# Mutating a nanobody against a phosphohistidine phosphatase

The target is a phosphohistidine phosphatase from Cytophagales, or possibly one domain of it. The site spans a strand around its C-terminal end, the tail that follows, and a neighbouring helix and loop.

Target sequence: MARWLYLMRHAQSAERQSGQHDKDRDLTGTGMKEAATIGHFLKKNNYDVDLIVSSAAKRAESTARLVHGILNLKTEIHVEESLYEASVRNLLELTCGLDDGFKNILLIGHNPYISYFAELLTKAEIGSMATAGLVSIQFEISKWAEVTEGSGSFENYIHPSIIE

Starting nanobody: QVQLVESGGGLVQAGGSLRLSCAASGRISTANFMGWFRQAPGKERESVAAIIGRRDTLHYADSVKGRFTISRDNSKNTVYLQMNSLKPEDTAVYYCAAQGFEDGDPLRLEEYWGQGTQVTVSS

A model of the two together, with the target as the first chain:
């Protein structure tokens, strides 16, 4: 039985303003367009997404809200505090702990670790993911706890420049 | 090393048709995409159409949807762009592009571009 993990880097974000905490940086106008472009691509091609898991950073939550709205998902976005500063190991641990009731999960995080994680799972050298970039990974597993290095099959890597 | 060779460009009247071909001269063992971009004078390069991923998800720019059709012949390692109902706004250099893993070395995602072919749509 296939499970799908979609790894997405948050969309383009404004530079940090004087006195602003990094966590509070939000999307630029370009970033909002990027997120919408990816959301519409997923909708047009009938991607099944059961749950969105987002970093607590404002830019990741805003990316998640745009995609969630375009896909018209019934499930609420799950904000995961540990994703904000997650290492590759943290990402693997989080993924292994995902609720098995959701088979198709979109995870929105940050470079460089989201890119390294995609490479860990697929054993493919994808490089640094673009803003709003999305790597689609298929697993032949019955439970998320079965996820390990190299256990995912690379399906595609979509980023706005391919489809804009 | 993979090389992309475009053909089929030219001059055509508005409402006419052209078929572009892009042949790959090597094997790409796991393709991320293969497709077409275009660049009109004074404008940024834009995506036109692509075949994406192992499931062959099709992408079309909104400006060409319903008029252009992308297809692939795996036996010839060739991607085609059938362009119907051409408009002057379609005038551009059309580039074939691909991204994937080379045969025998699946460790790194590589990107390949053709040299481009001119499409000119008159009045």
């Amino acid at each position: 039985m296939a499970r799908w993990l979609y790894l997405m880097r948050h969309a383009q974000s404004a530079e940090r303003q004087s006195g602003q905490h990094d966590k509070d940086r939000d999307l630029t106008g370009t970033g909002m367009k990027e997120a919408a472009t990816i959301g519409h691509f997923l909708k047009k091609n009938n991607y099944d997404v059961d749950l969105i898991v987002s970093s607590a950073a404002k830019r990741a939550e805003s990316t998640a809200r745009l995609v969630h709205g375009i896909l018209n998902l019934k499930t609420e976005i799950h904000v995961e505090e540990s994703l904000y500063e997650a290492s590759v190991r943290n990402l693997l641990e989080l993924t292994c702990g995902l609720d098995d009731g959701f088979k198709n999960i979109l995870l929105i995080g940050h470079n460089p670790y989201i890119s390294y994680f995609a490479e860990l799972l697929t054993k493919a050298e994808i490089g640094s993911m673009a803003t709003a970039g999305l790597v689609s990974i298929q697993f032949e597993i019955s439970k998320w706890a079965e996820v390990t290095e190299g256990s995912g099959s690379f399906e595609n890597y979509i980023h706005p420049s391919i489809i804009e | 090393q993979v090389q992309l060779v475009e053909s089929g460009g030219g001059l055509v009247q508005a409402g006419g048709s052209l078929r572009l071909s892009c042949a790959a001269s090597g094997r790409i063992s796991t393709a991320n995409f293969m497709g077409w971009f275009r660049q009109a004078p004074g404008k940024e390069r834009e995506s036109v159409a692509a075949i994406i991923g192992r499931r062959d998800t099709l992408h079309y720019a909104d400006s060409v949807k319903g008029r252009f059709t992308i297809s692939r012949d795996n036996s010839k390692n060739t991607v085609y762009l059938q362009m119907n109902s051409l408009k002057p706004e379609d005038t551009a250099v059309y580039y074939c592009a691909a991204q994937g893993f080379e045969d025998g070395d699946p460790l790194r995602l590589e990107e390949y571009w053709g040299q481009g072919t001119q499409v000119t749509v008159s009045s």

All structures and binding effects here are computed predictions, with no experimental measurement behind them. Numbering runs sequentially along each chain, without an antibody scheme. Each trial mutates the best binder so far, called the working design.

## Trial 1: F101K

The binder's F101, in CDR3, rests against target A124 and F154. Is the F101K variant a poorer binder than the starting design?

No, it is predicted to be equivalent, and the starting design stays. The lysine finds no lasting contact, but binder L107 now meets target A124 and binder L109 meets target F154. These leucines may make up for the missing ring.

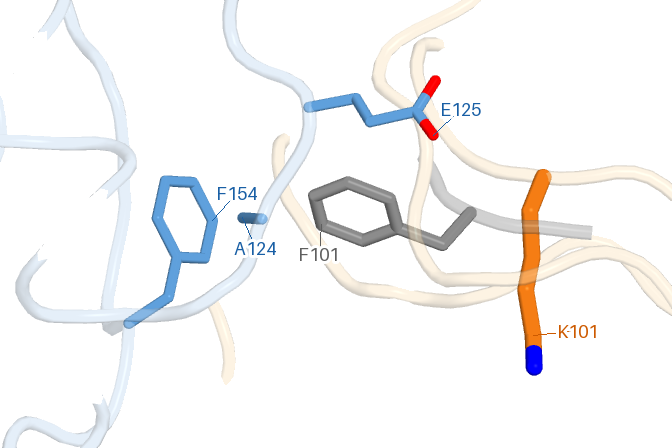
F101K near target A124, E125 and F154, with the old side chain gray, the new one orange and target residues blue. Here and below, any dashes link polar atoms that lie close in one sampled model; the text goes by what most predictions agree on, which may be fewer bonds.

## Trial 2: T57A

In CDR2, T57 lies against F41 and N45 of the target's helix. What effect does T57A have on affinity?

Predicted affinity increases, and T57A enters the working design. Alanine keeps both contacts, and the backbone of binder L58 gains a hydrogen bond to target N45, while binder S47 loses its backbone bond to target E164. Removing threonine's branch probably lets CDR2 settle closer to the helix.

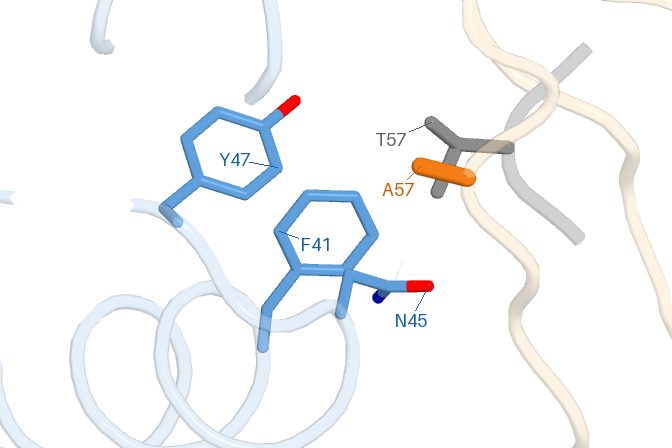
T57A with target F41, N45 and Y47.

## Trial 3: N32Y

N32, in CDR1, touches target F154, N156 and Y157 and hydrogen-bonds to the Y157 backbone. Does N32Y make the nanobody bind better?

No, modelled binding is far worse, and the mutation is set aside. The tyrosine touches target F154 and E155, without the bond to Y157. Contacts also shift elsewhere, with binder R55 gaining a hydrogen bond to target Y6 but losing its packing against E155. In these surroundings, the larger ring seems to unsettle the fit along the strand.

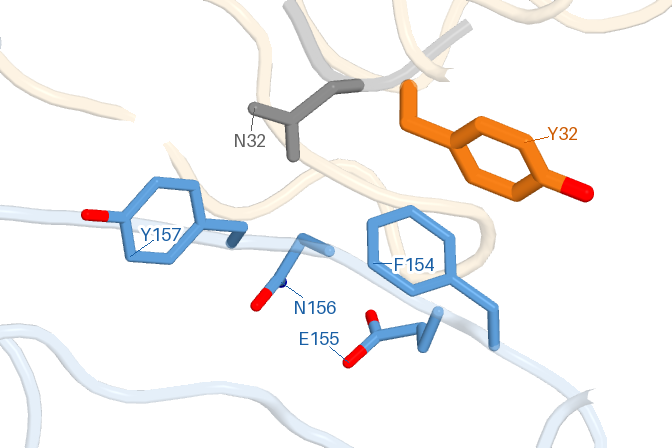
N32Y with target F154, E155, N156 and Y157.

## Trial 4: N32F, H59V and R108Q

Besides N32 on the target's strand, this trial changes H59 in CDR2, which contacts target I163 and E164 and bonds to the I163 backbone, and R108 in CDR3, which leans on target E125. What happens to complex formation?

It is predicted to be strongly disfavoured, so the working design stands. No reliable binding arrangement emerges. Phenylalanine and valine side chains cannot hydrogen-bond, and glutamine removes a positive charge beside a glutamate, but these possible costs cannot be separated.

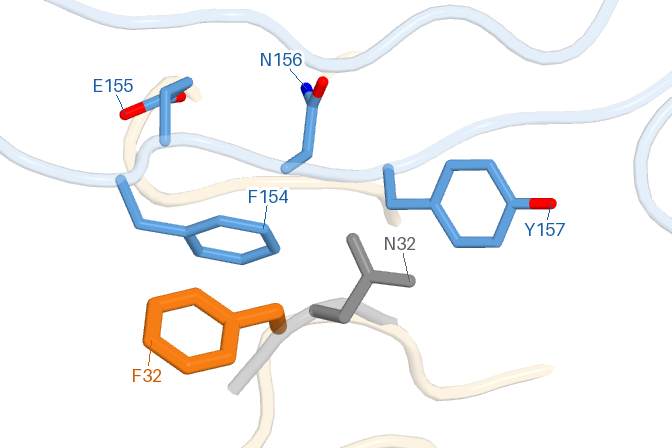
N32F with target F154, E155, N156 and Y157.

## Trial 5: N32F, F101L and R108L

The binder's N32 bonds to the target's Y157 backbone, F101 covers target A124 and F154, and R108 adjoins target E125. Is a variant with N32F, F101L and R108L a poorer binder?

Yes, it is predicted to be poorer and is dropped. The nanobody docks differently, with F32 against target V88, R89, L92 and L120 and neither new leucine steadily engaged. Trading polar groups for hydrophobic ones may make another patch competitive.

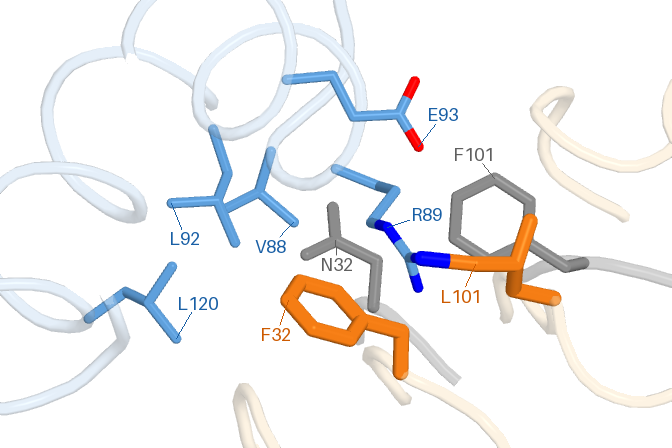
N32F and F101L with target V88, R89, L92, E93 and L120, the old binder laid onto the new pose.

## Trial 6: N32D, A57L and L107E

N32 sits on the target's strand, A57 faces target F41 and N45, and CDR3's L107 pairs backbone to backbone with target E125. How do N32D, A57L and L107E affect affinity?

Computed affinity falls sharply, and none is kept. The complex cannot be placed with confidence. Aspartate lacks asparagine's hydrogen-bond donor, leucine may crowd the helix, and glutamate could repel target E125. Any of these might contribute.

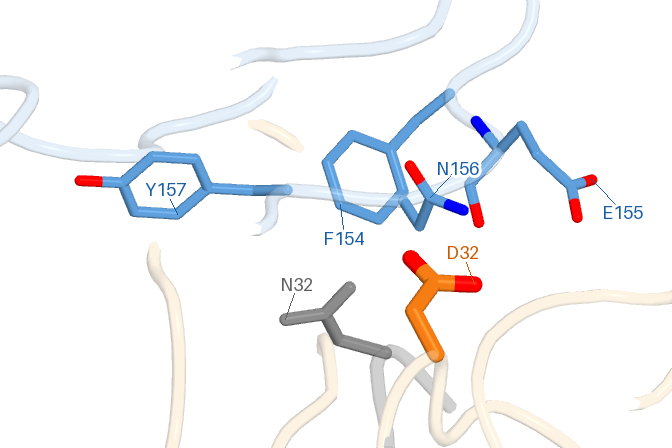
N32D with target F154, E155, N156 and Y157, the variant laid onto the earlier design's pose.

## Trial 7: G53P, R55S and L109F

In CDR2, G53 grazes target E155 and N156, while R55 lies against target W4 and Y47 and forms a salt bridge with E155. CDR3's L109 touches target I126 and pairs with the E125 backbone. Do G53P, R55S and L109F improve binding?

No, predicted binding is much weaker, with no dependable pose, and the variant is discarded. Serine cannot match arginine's reach or charge, proline restricts the loop, and phenylalanine needs more room. Which matters most is unresolved.

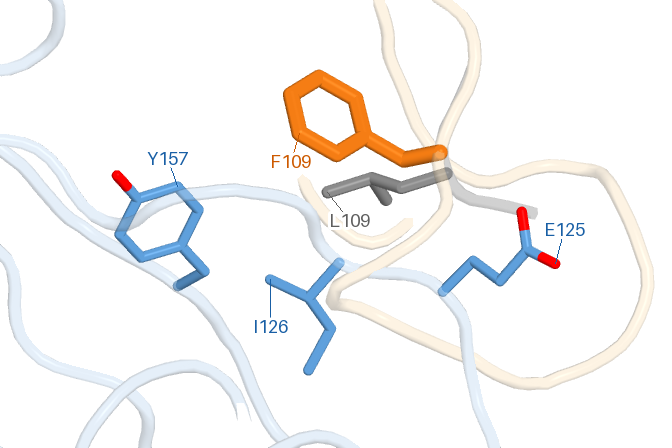
L109F with target E125, I126 and Y157, the variant laid onto the earlier design's pose.

## Trial 8: N32V, I52L and L58K

Alongside N32 on the target's strand, CDR2's I52 nestles against target F41, N156 and I158, and the L58 backbone bonds to target N45. How does complex formation respond to N32V, I52L and L58K?

It is predicted to be heavily disfavoured, leaving the working design unchanged. The binder relocates: V32 meets target V88 and R89, L52 meets Y116 and E119, and K58 just brushes E119. Losing a polar group at 32 while reshaping 52 may undermine the original fit.

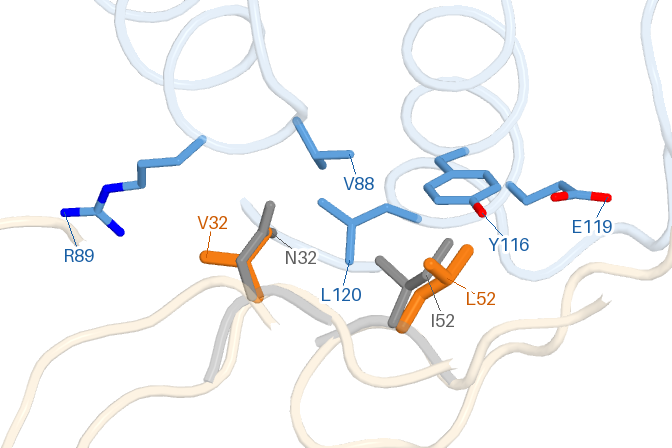
I52L and N32V with target V88, R89, Y116, E119 and L120, the old binder laid onto the new pose.

## Trial 9: D105L

D105, in CDR3, has no persistent contact with the target. Is the D105L variant a poorer binder?

No, the two are predicted to bind about equally, so aspartate stays. Leucine is just as unengaged, and binder P106 loses contact with target E125. A hydrophobic side chain presumably offers little without a surface to bury against.

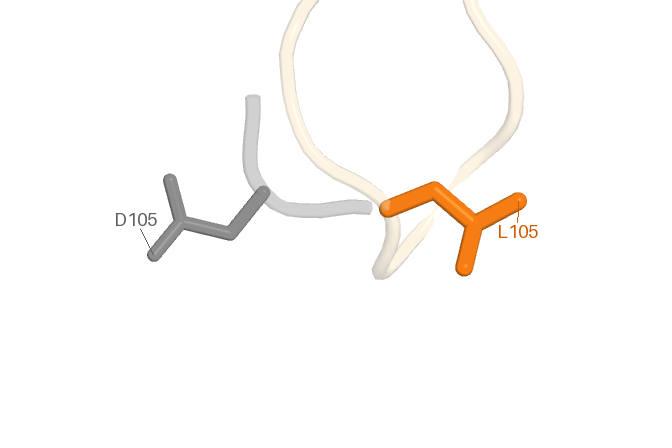
D105L, the old binder laid onto the new pose, with no target residue close enough to draw.

## Trial 10: G53H, R54N and R55N

This CDR2 stretch runs beside target E155. G53 skims it, both arginines form salt bridges with it, and R54 also bonds to the target's F154 backbone. What do G53H, R54N and R55N do to affinity?

Predicted affinity drops steeply, and the mutations are left behind. No convincing complex is modelled. Losing both positive charges beside the glutamate is a plausible cause, though histidine's bulk could also interfere.

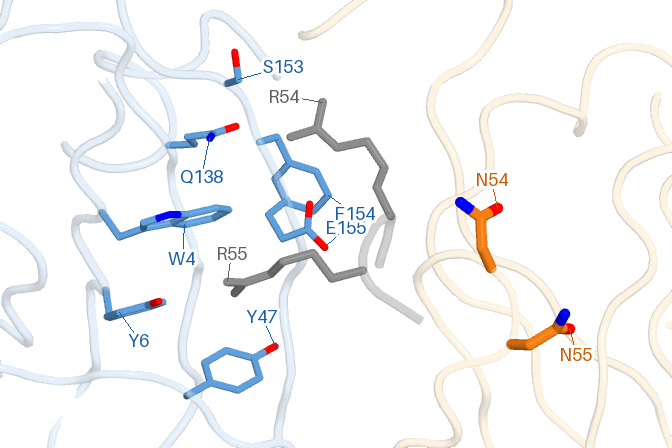
R55N and R54N with target W4, Y6, Y47, Q138, S153, F154 and E155, the variant laid onto the earlier design's pose.

## Trial 11: T30D, A57Y and H59V

CDR1's T30 lightly touches target F154, A57 faces the target's helix, and H59 holds its tail at I163 and E164. Do T30D, A57Y and H59V strengthen binding?

No, computed binding is far worse, with an uncertain pose, and the working design stands. Tyrosine may be too large where alanine improves on threonine, and valine may cover too little of the tail. Neither is tested alone here, nor is the added charge at 30.

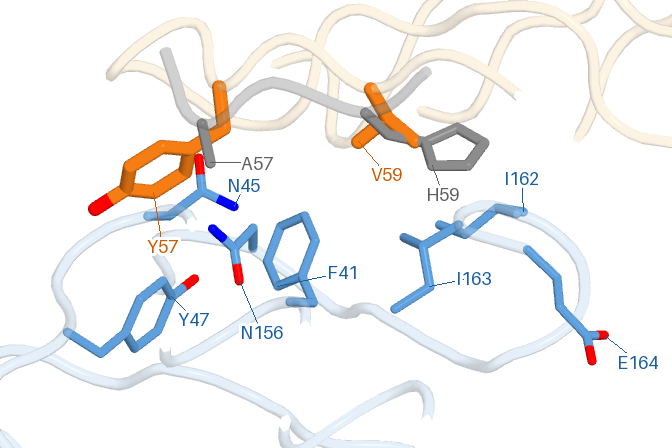
A57Y and H59V with target F41, N45, Y47, N156, I162, I163 and E164.

## Trial 12: R54S

The binder's R54 bonds to the target's F154 backbone and holds E155 through a salt bridge and a backbone hydrogen bond. What does R54S mean for complex formation?

It is predicted to be disfavoured, so arginine remains. Serine retains only the bond from its own backbone to target E155. The position appears to need a long side chain that can donate hydrogen bonds to the strand.

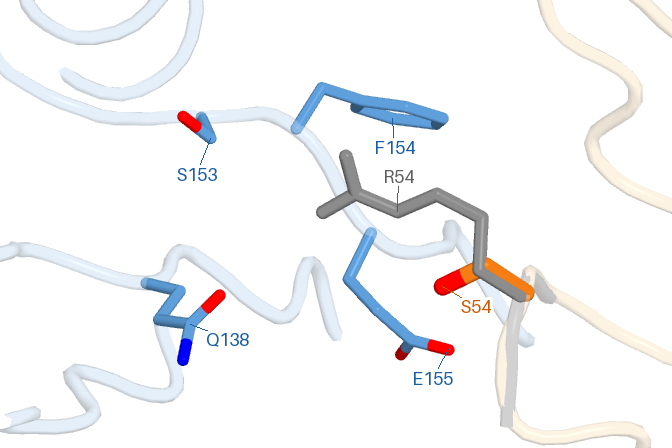
R54S with target Q138, S153, F154 and E155.

## Trial 13: F33W

F33, in CDR1, presses against target I162. Is the F33W variant a poorer binder?

No, it is an equivalent binder by prediction and is not adopted. Tryptophan touches the same isoleucine and adds no partner, suggesting that extra ring area alone brings little.

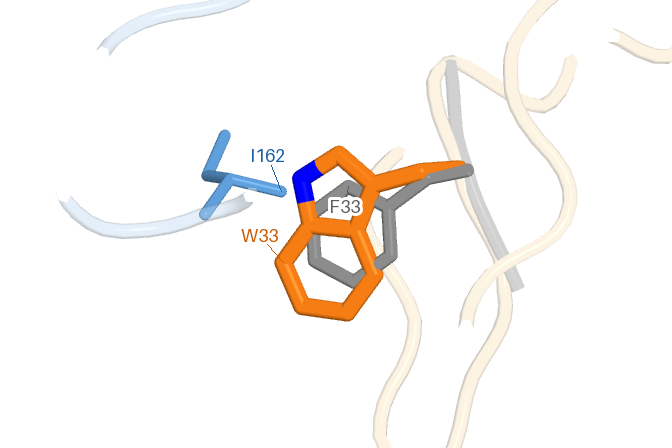
F33W with target I162.

## Trial 14: N32F, R55M and L107Y

N32 bonds to the target's Y157 backbone, R55 spans target W4, Y47 and E155, and L107 pairs with the target's E125 backbone. How do N32F, R55M and L107Y change affinity?

Modelled affinity decreases greatly, no trustworthy pose is found, and all three are dropped. Methionine is long but cannot form a salt bridge, and phenylalanine has no hydrogen-bonding group. Those losses may matter, though the tyrosine could share the blame.

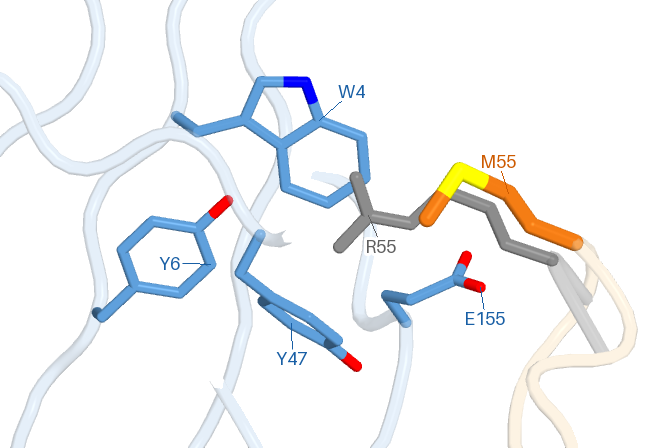
R55M with target W4, Y6, Y47 and E155.

## Trial 15: A31I

A31, in CDR1, makes no regular contact with the target. Does A31I make binding better?

No, predicted binding stays about the same, and alanine is retained. Isoleucine does not engage the target either, which probably explains the indifference.

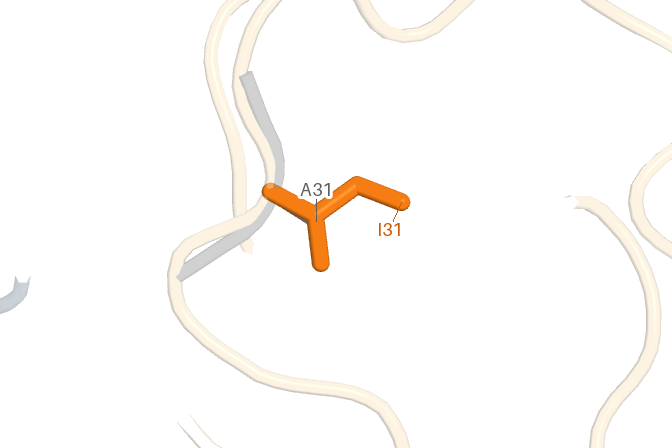
A31I, with no target residue close enough to draw.

## Trial 16: N32Y, Q99I and P106T

N32 lies along target F154, N156 and Y157. In CDR3, Q99 has no stable target contact and P106 touches target E125. How do N32Y, Q99I and P106T affect complex formation?

It is predicted to be favoured, and all three join the working design. Y32 now preserves asparagine's contacts, including the bond to the target's Y157 backbone. I99 grazes target I162, while T106 is disengaged. Binder R54 gives up its salt bridge and backbone bond to target E155 but gains a hydrogen bond to S153. Binder R55 bonds to target Y6, and binder A57 reaches target Y47.

Since N32Y alone is predicted to be far worse, one or both CDR3 mutations probably help the tyrosine fit. The gain belongs to the combination.

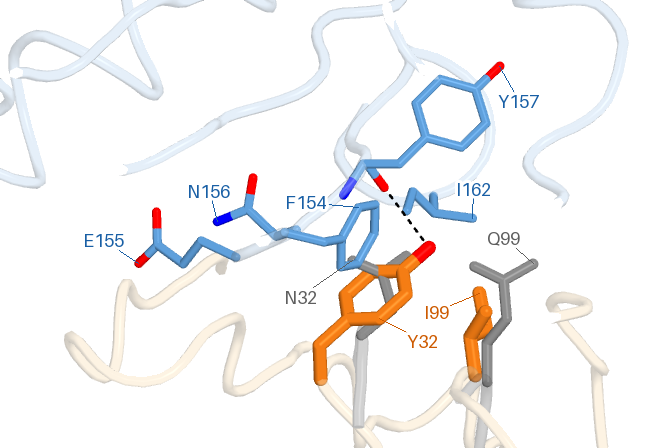
N32Y and Q99I with target F154, E155, N156, Y157 and I162.

## Trial 17: F33Y, H59F and E102S

F33 rests on target I162, H59 contacts target I163 and E164 and bonds to the I163 backbone, and CDR3's E102 has no steady partner. Is a variant with F33Y, H59F and E102S a poorer binder?

No, it is predicted to be a better one and becomes the working design. Y33 keeps the contact with target I162 and adds a hydrogen bond to its backbone. F59 covers target I163 and E164 without histidine's bond, S102 stays unengaged, and binder L107 loses a contact with target K123. The new hydroxyl is a plausible contributor, but no mutation is isolated.

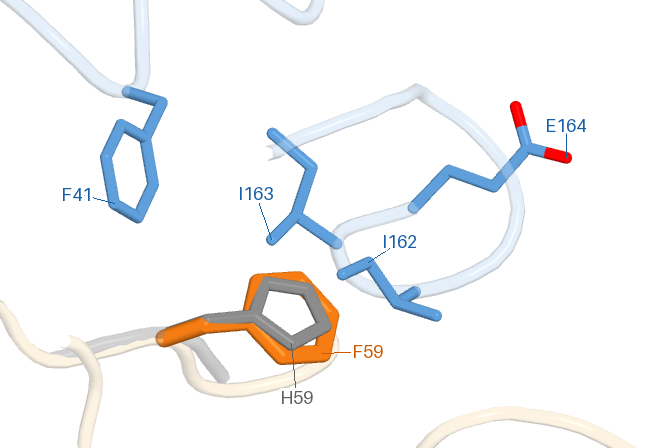
H59F with target F41, I162, I163 and E164.

## What this target wants from a binder

The best design carries N32Y, F33Y, T57A, H59F, Q99I, E102S and P106T. It is predicted to bind far better than the starting nanobody, through a confidently modelled interface.

Final sequence: QVQLVESGGGLVQAGGSLRLSCAASGRISTAYYMGWFRQAPGKERESVAAIIGRRDALFYADSVKGRFTISRDNSKNTVYLQMNSLKPEDTAVYYCAAIGFSDGDTLRLEEYWGQGTQVTVSS

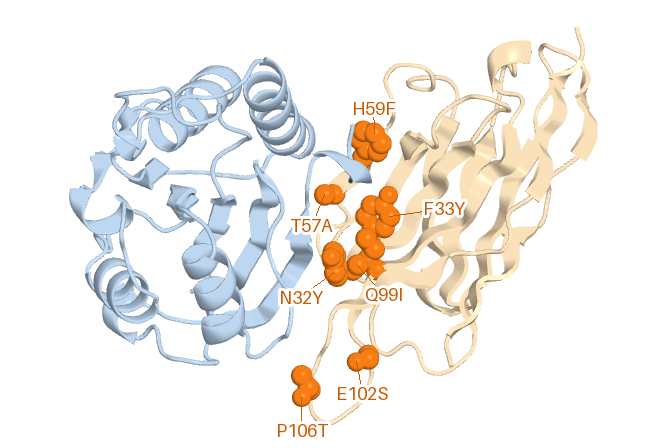
The final complex, with the target pale blue, the binder pale orange and side chains that differ from the start as orange spheres.

Along the target's strand, the predictions favour long hydrogen-bond donors in CDR2. Binder R54 reaches target Q138, S153 and the F154 backbone, while binder R55 lies against target W4 and Y47, bonds to Y6 and pairs with E155. Binder position 32 suits a side chain that bonds to the target's Y157 backbone: asparagine, or tyrosine when accompanied by I99 and T106.

At the target's helix, the predictions favour a small residue at binder position 57, with I52 nearby against target F41 and I158. The target's tail suits hydrophobic cover with some hydrogen bonding: binder Y33, F37, S47 and I99 surround I162, and binder F59 covers I163 and E164. In CDR3, L107 and L109 pair with the target's E125 backbone, and R108 supplies the opposite charge to that glutamate.

Shortening R54 is disfavoured on its own. Replacing R55, enlarging position 57, or placing phenylalanine, valine or aspartate at 32 also looks risky, although that evidence comes only from combined mutations. Added hydrophobic bulk at binder positions 31 and 105, which do not engage the target, brings no predicted gain.